# A nanobody against UPF0102 protein EHLA_0847, mutation by mutation

The surface covered by this nanobody was one face of a helix, together with a neighbouring strand and adjoining loops. It belonged to the UPF0102 protein EHLA_0847 from Eubacteriales. Every structure and every change in binding described here came from a computer model, and none was measured at the bench.

The target sequence: MRRNYGMAAEEAAALFLEEKGIRILERNFRSYHGEIDIIALEKETILIVEVKMRRSKECGTPAEAVNLKKQKRICYTLNYYRMKKQLMDTTAVRFDVIEVDKDLQCHWIKNAFEFQE

The starting nanobody: EVQLVESGGGLVQPGGSLRLSCAASGFTDDDYYDSWVRQAPGKGLEWVATINSDGSWTDYVDSVKGRFTISRDNAKKSLYLQMNSLRAEDTAVYYCARALPGPPYLDYRGQGTLVTVSS

Residues were numbered sequentially along each chain, without an antibody numbering scheme. Each trial began from the best design so far, called the baseline.

At the start, the binder's Tyr33 lay against target Tyr76 and Tyr80, and its Trp57 against target Tyr32 and Tyr80. Binder Asp59 formed a hydrogen bond with target Tyr80 and a salt bridge with Lys84, while the CDR3 loop ran along the target helix.

## Trial 1: P103A+P104Q

With P103A+P104Q in CDR3, the nanobody was predicted to bind worse. Binder Pro103 had rested on target Phe115, while Pro104 had no regular partner. Afterwards the model could not place the binder reliably. Prolines restrict the backbone, so removing both may have loosened the loop. The starting design remained the baseline.

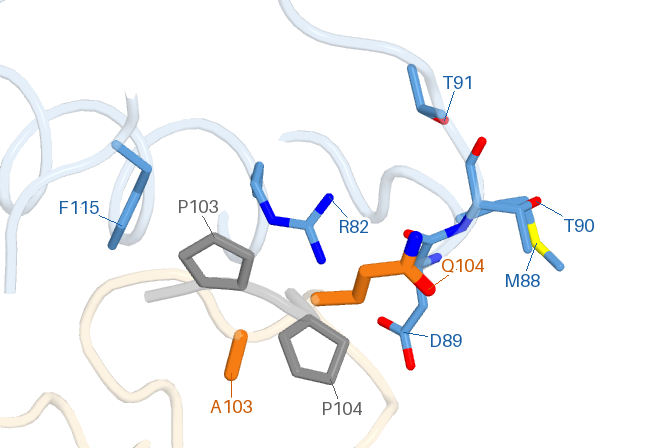
P103A+P104Q overlaid on the earlier pose near target Arg82, Asp89 and Phe115, with old side chains in gray, new ones in orange and target residues in blue. These views use one predicted model apiece and draw its polar contacts as dashes; some don't hold up in repeat predictions, and the text doesn't count them.

## Trial 2: A99S+P103A+L106F

The CDR3 mutations A99S+P103A+L106F greatly improved predicted binding. Binder Leu106 had only grazed target Asp89, but in a shifted pose Phe106 packed against target Met83. An aromatic ring suits methionine's flexible, sulfur-containing side chain. Binder Ser99 touched Met83 more lightly than alanine had, and position 103 left target Phe115 to brush Asn79 and Met83.

Binder Pro104 now lay against target Asn79 and made a backbone-to-backbone hydrogen bond with Met83, while binder Ser35, Leu100 and Pro101 lost contacts. No single mutation could take the credit, and all three were carried forward as the baseline.

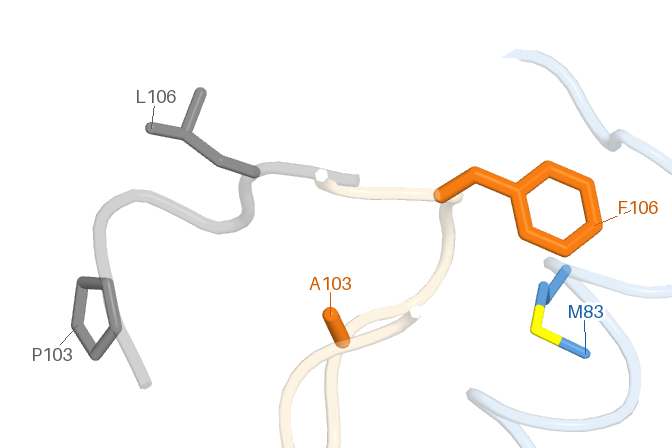
L106F and P103A beside target Met83, with the old binder overlaid on the new pose.

## Trial 3: Y33I+A103R

Y33I+A103R made the design far less likely to bind, by the model. In CDR1, binder Tyr33 had spanned target Tyr32, Tyr76 and Tyr80, whereas isoleucine reached only Tyr76. In CDR3, Arg103 gained a backbone hydrogen bond to target Asn79, but the pose moved and binder Gly102 lost its own bond to that residue. Losing a broad ring among the target's tyrosines was a plausible cost. Neither mutation was kept.

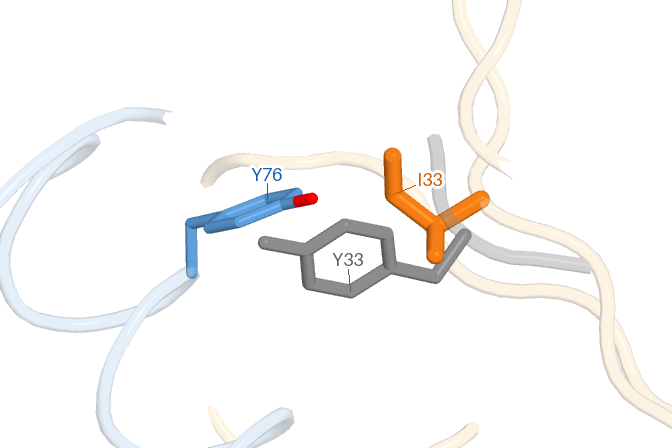
Y33I next to target Tyr76, with the old binder placed on the new pose.

## Trial 4: D59W+Y105M

The predicted effect of D59W+Y105M was strongly negative. Binder Asp59, in CDR2, had bonded to target Tyr80 and Lys84, while Tyr105 in CDR3 had only skimmed target Met83. The variant had no dependable pose. Tryptophan cannot supply the negative charge that pairs with lysine, which may explain part of the loss. The baseline stood.

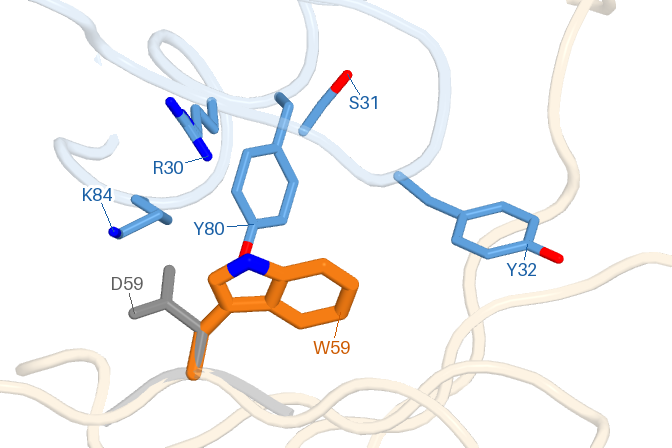
D59W on the earlier pose, with target Tyr32, Tyr80 and Lys84.

## Trial 5: D31P+F106L

D31P+F106L sharply reduced predicted binding and was dropped. Binder position 31, in CDR1, had no stable contact before or after. At position 106, leucine gave up phenylalanine's packing against target Met83, and the backbone hydrogen bonds of binder Gly102 and Pro104 also disappeared. The ring may have helped seat CDR3, although the new proline could have done harm of its own.

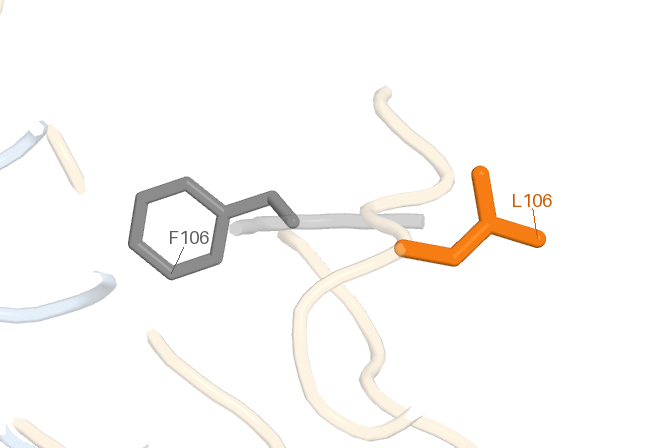
F106L, with the old binder overlaid on the new pose and no target residue near enough to draw.

## Trial 6: W57S+F106N

A nanobody carrying W57S+F106N was predicted to bind far worse. Binder Trp57, in CDR2, had covered target Ser31, Tyr32 and Tyr80, and Phe106 had covered target Met83. With small polar residues in both places, the model found no convincing arrangement, probably because so much packing surface had gone. The baseline kept both rings.

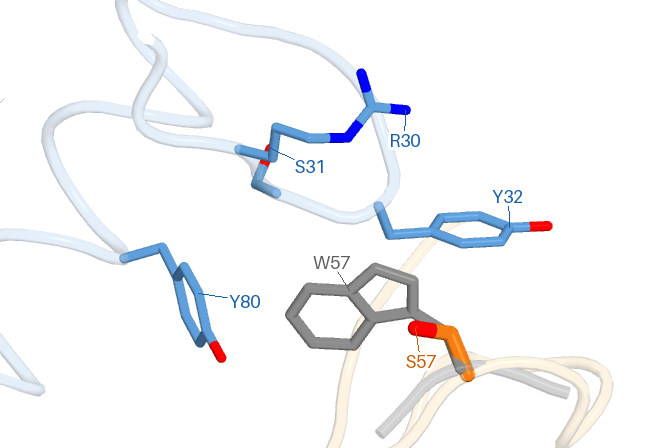
W57S among target Arg30, Ser31, Tyr32 and Tyr80.

## Trial 7: N52S+P101Y

N52S+P101Y made the design more likely to bind, by the model. In CDR2, Asn52 had hardly reached target Tyr32. Serine packed against it, and nearby binder Asp54 gained a hydrogen bond to the same tyrosine. In CDR3, Tyr101 brushed target Tyr76, where proline had made no lasting contact. The smaller serine may have let CDR2 settle closer, though its share was not isolated. Both mutations entered the baseline.

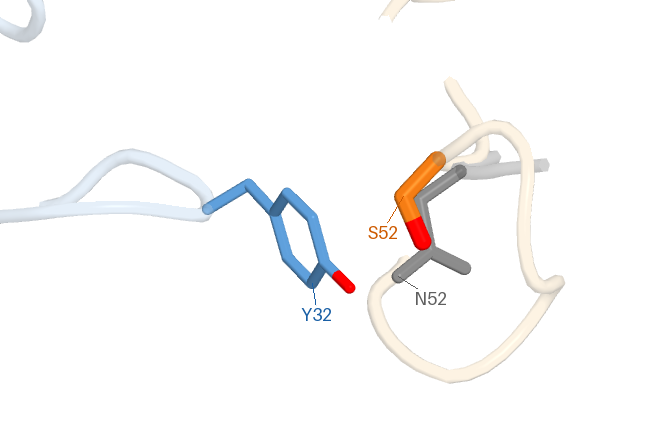
N52S beside target Tyr32.

## Trial 8: G102P+P104A

G102P+P104A was predicted to impair binding severely. Binder Gly102 had made a backbone hydrogen bond to target Asn79, and proline, which has no backbone NH, merely grazed target Tyr76. Binder Ala104 still met Asn79 but lacked Pro104's packing on target Arg82 and its backbone bond to Met83. Binder Tyr33 also came away from target Tyr32. Moving the proline probably reshaped CDR3, and contacts gained elsewhere did not compensate. The baseline was retained.

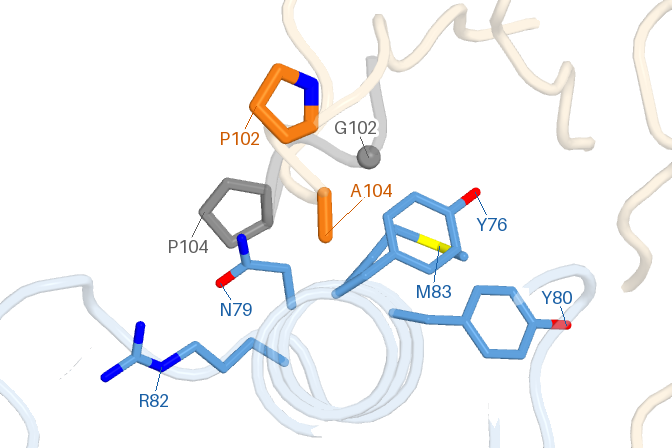
G102P+P104A along target Tyr76, Asn79, Arg82 and Met83.

## Trial 9: D54W+S99W+Y101I

Predicted binding was much reduced by D54W+S99W+Y101I. Binder Trp54 traded a hydrogen bond to target Tyr32 for packing, Trp99 pressed on target Met83, and Ile101 lost the light touch on target Tyr76. The pose shifted, separating binder Tyr33 from target Tyr32 and breaking the backbone hydrogen bond from framework Leu45 to target Gln86. The added bulk may have displaced the binder. All three mutations were discarded.

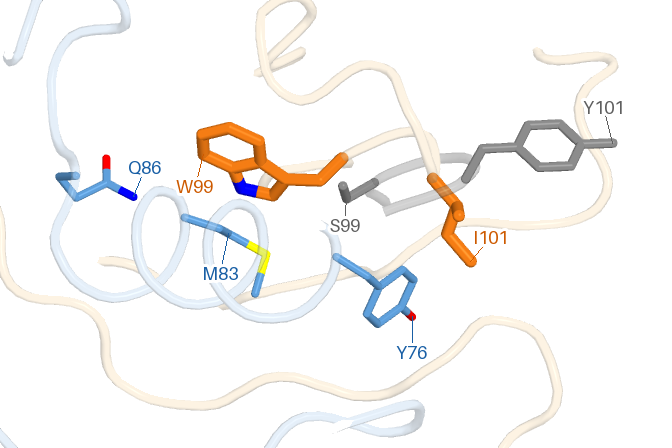
S99W and Y101I with target Tyr76, Met83 and Gln86.

## Trial 10: P104V+Y105L

For P104V+Y105L, the predicted effect was large and negative. Binder Val104 kept only a faint contact with target Asn79, losing proline's hold on Arg82 and the Met83 backbone. Binder position 105 exchanged a glancing contact with target Met83 for one with Arg82. Both new residues were hydrophobic, which suggested that a greasy surface alone could not replace the loop's earlier shape. The baseline did not change.

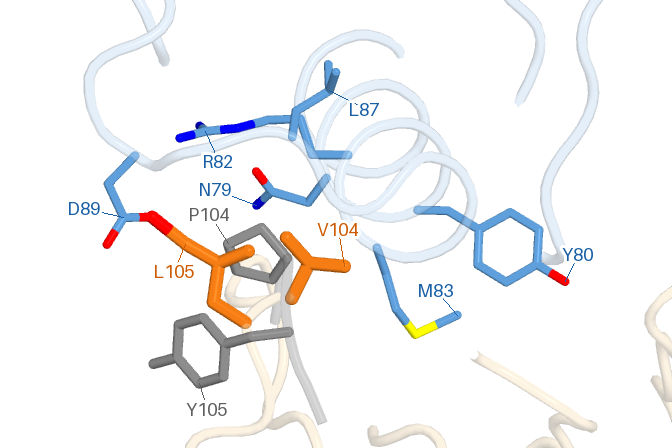
P104V+Y105L near target Asn79, Arg82, Met83 and Asp89.

## Trial 11: G102Y+P104H

The G102Y+P104H variant was predicted to bind worse. Yet binder Tyr102 preserved the backbone bond to target Asn79 and added packing on Tyr76. Binder His104 kept proline's contacts and added a hydrogen bond to target Asp89. The contacts did not explain this outcome, and the pair was set aside.

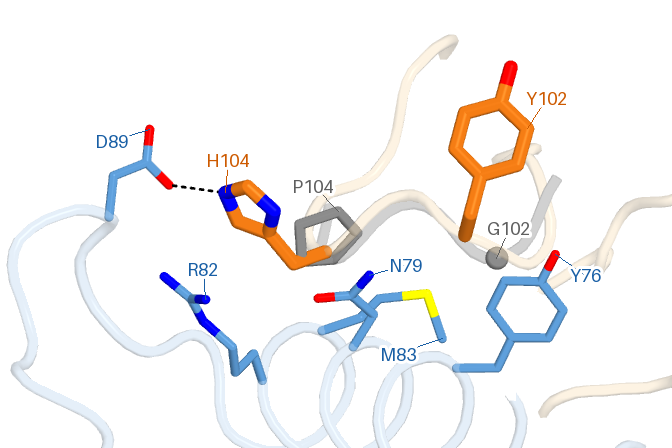
G102Y+P104H with target Tyr76, Asn79, Arg82, Met83 and Asp89.

## Trial 12: S52V+D59K+P104Q

By the model, S52V+D59K+P104Q left the nanobody much less likely to bind. The original residues had engaged target Tyr32 and the helix from Asn79 to Lys84, and no trustworthy pose remained without them. Binder Lys59 would have put a positive charge opposite target Lys84, so repulsion was a reasonable suspect, though the other mutations could also have mattered. None was adopted.

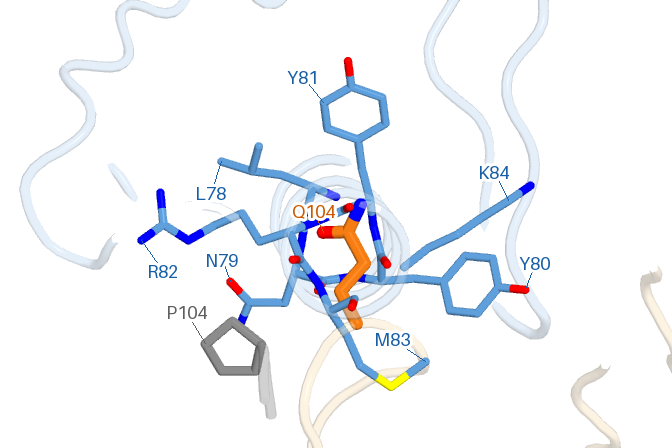
P104Q overlaid on the earlier pose, beside target Asn79, Arg82 and Met83.

## Trial 13: Y33N+D54M

Y33N+D54M brought a steep fall in predicted binding. Binder Tyr33 had nestled among target Tyr32, Tyr76 and Tyr80, hydrogen bonding to Tyr76 and the Tyr32 backbone. Binder Asp54 had also bonded to target Tyr32. The variant could not be positioned with confidence. Asparagine was probably too short to replace the ring, and methionine is a poor hydrogen bond partner. The baseline held.

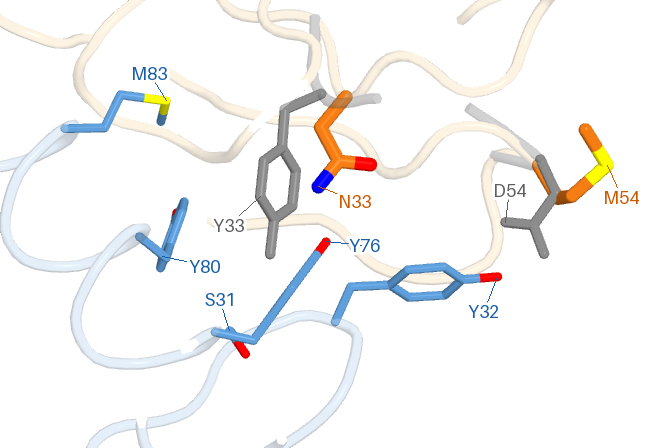
Y33N+D54M on the earlier pose, with target Tyr32, Tyr76 and Tyr80.

## Trial 14: G102P+F106L

With G102P+F106L, the design was predicted to bind much worse. Binder Pro102 lost the backbone bond to target Asn79 and lay against Glu117 instead. Binder Leu106 did maintain packing on target Met83 this time. The missing hydrogen bond was the clearest change, but leucine may also have been a poorer partner than the ring. Neither mutation went forward.

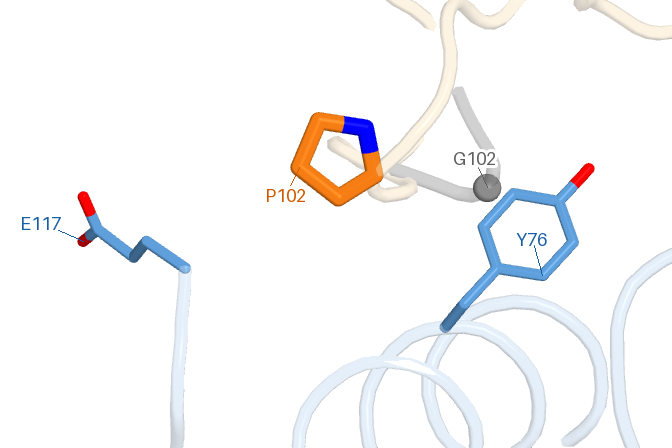
G102P near target Tyr76 and Glu117, with the old binder overlaid on the new pose.

## Trial 15: S52N+G102P+P104Y

The model predicted that S52N+G102P+P104Y would greatly impair binding. Binder Asn52 still packed against target Tyr32, but Asp54 lost its hydrogen bond there, consistent with serine having made room for it. In CDR3, Pro102 again lacked the bond to target Asn79. Binder Tyr104 lay against target Asn79 and Asp89, without the backbone bond to Met83. The baseline stayed in place.

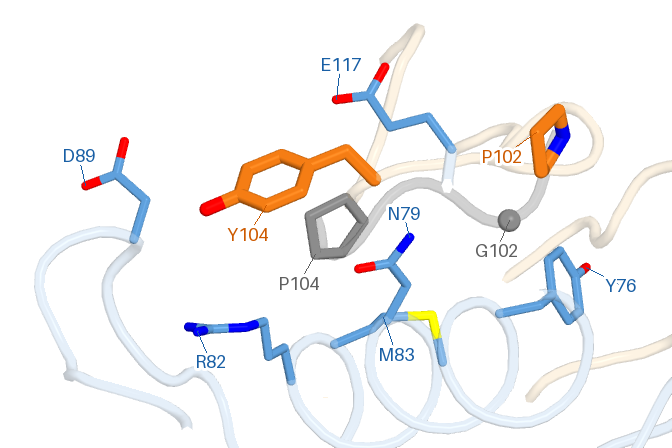
G102P and P104Y among target Tyr76, Asn79, Met83 and Asp89.

## Trial 16: Y33I+W57R

Y33I+W57R had a strongly negative predicted effect and was rejected. Both binder rings had packed against target Tyr32 and Tyr80, and without them the pose became uncertain. A short branched side chain and a flexible charged one presumably matched this aromatic patch poorly.

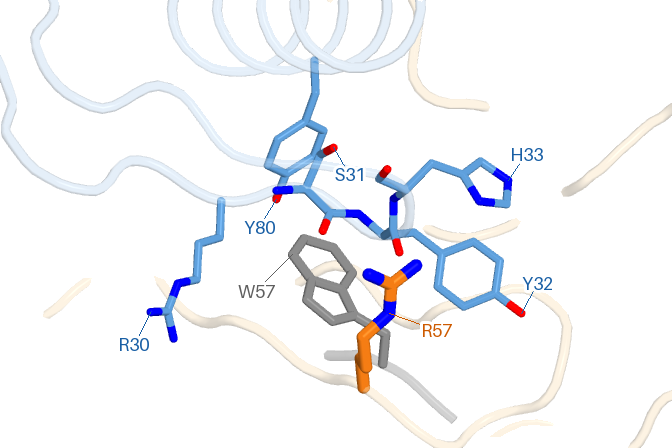
W57R placed on the earlier pose, near target Ser31, Tyr32 and Tyr80.

## Trial 17: W57Y+G102F

After W57Y+G102F, predicted binding was far weaker. Binder Trp57 had spanned target Ser31, Tyr32 and Tyr80, and Gly102 had bonded to target Asn79, but the variant gave no reliable pose for comparison. Tyrosine may have covered too little at position 57, or phenylalanine may have been too bulky at 102. The baseline was left alone.

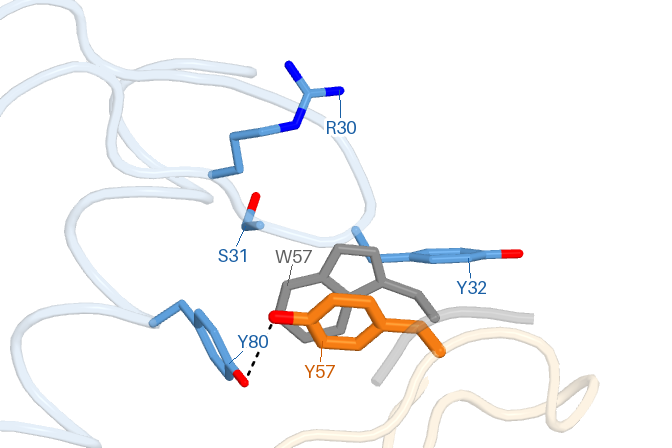
W57Y with target Arg30, Ser31, Tyr32 and Tyr80.

## Trial 18: S52D+P104L

S52D+P104L made binding far less likely, by the model. Binder Ser52 had sat against target Tyr32, and Pro104 against the target helix. No well-defined complex emerged afterwards. Aspartate placed another negative charge near binder Asp54, and leucine removed proline's backbone restraint, so either could have unsettled its loop. Both were dropped.

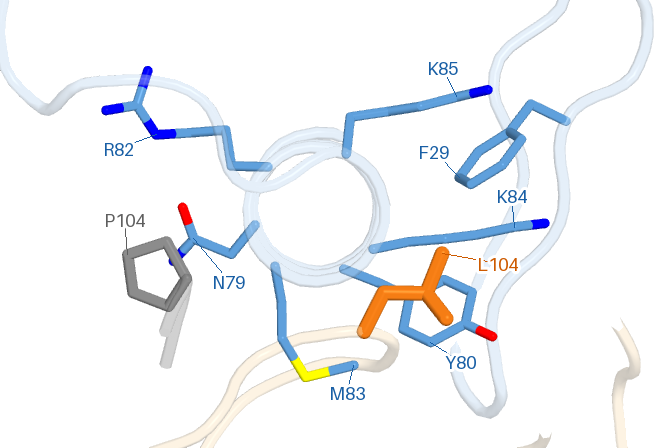
P104L on the earlier pose, alongside target Asn79, Arg82 and Met83.

## Trial 19: G102A+D107E

G102A+D107E, both in CDR3, was predicted to improve binding. Binder Ala102 preserved the backbone hydrogen bond to target Asn79, and position 107 had no persistent target contact with either side chain. Elsewhere, binder Ser99 now packed against target Met83. Alanine may have steadied the loop while adding little bulk, although an indirect contribution from Glu107 could not be excluded. Both mutations joined the baseline.

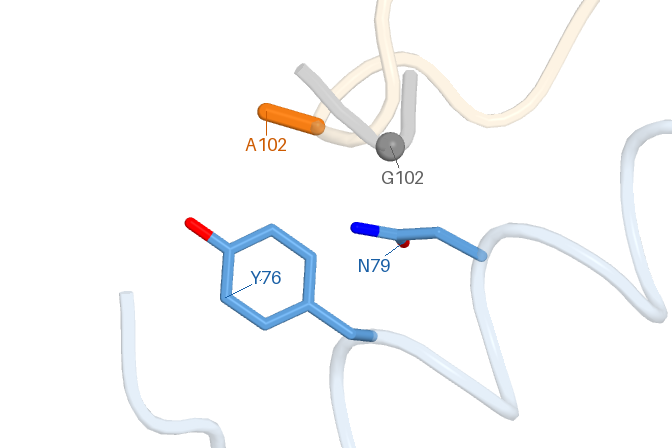
G102A beside target Tyr76 and Asn79.

## N52S+A99S+P101Y+G102A+P103A+L106F+D107E together

The best design overall came from trial 19 and included the mutations kept in trials 2 and 7. It was predicted to bind far better than the starting nanobody, and the model was confident in its interface.

The final sequence: EVQLVESGGGLVQPGGSLRLSCAASGFTDDDYYDSWVRQAPGKGLEWVATISSDGSWTDYVDSVKGRFTISRDNAKKSLYLQMNSLRAEDTAVYYCARSLYAAPYFEYRGQGTLVTVSS

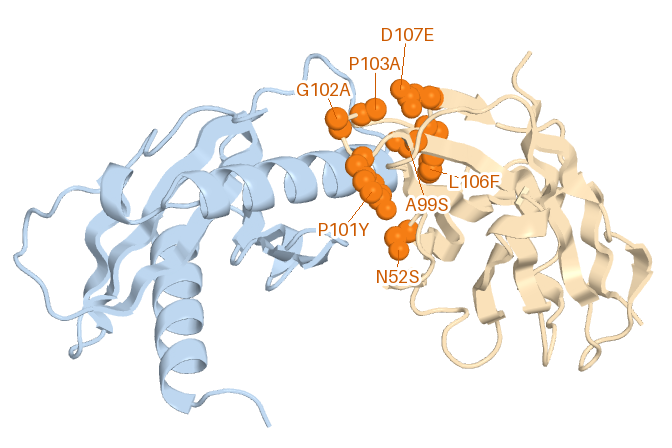
The whole final complex, with the target in pale blue, the binder in pale orange and side chains that differ from the start as orange spheres.

## What this target wanted from a binder

Around target Tyr32 and Tyr80, the predictions favored broad aromatic side chains, namely binder Tyr33 and Trp57. In the final design, binder Tyr101 joined them by packing against target Tyr32, His33 and Tyr76. Polar residues completed the patch: a small Ser52 and a hydrogen-bonding Asp54 faced target Tyr32, and an acidic Asp59 paired with target Tyr80 and Lys84.

Along the helix, the predictions favored a CDR3 that offered its backbone for hydrogen bonds. That meant a small alanine at 102 beside target Asn79, and proline at 104 against target Asn79, Arg82 and the Met83 backbone. Binder Phe106 and the compact Ser99 packed against Met83. Framework Leu45 and Trp47 met target Gln86 and Lys84, respectively, but were never varied.

The predictions disfavored designs that replaced the rings at binder positions 33, 57 or 106, removed the acids at 54 or 59, put proline or a large ring at 102, or replaced Pro104. Because mutations always came in combination, these preferences remained inferences. Extra bulk and new contacts were often not enough, and the model favored changes that preserved the aromatic packing, the salt bridge to target Lys84 and the backbone bonds to the helix.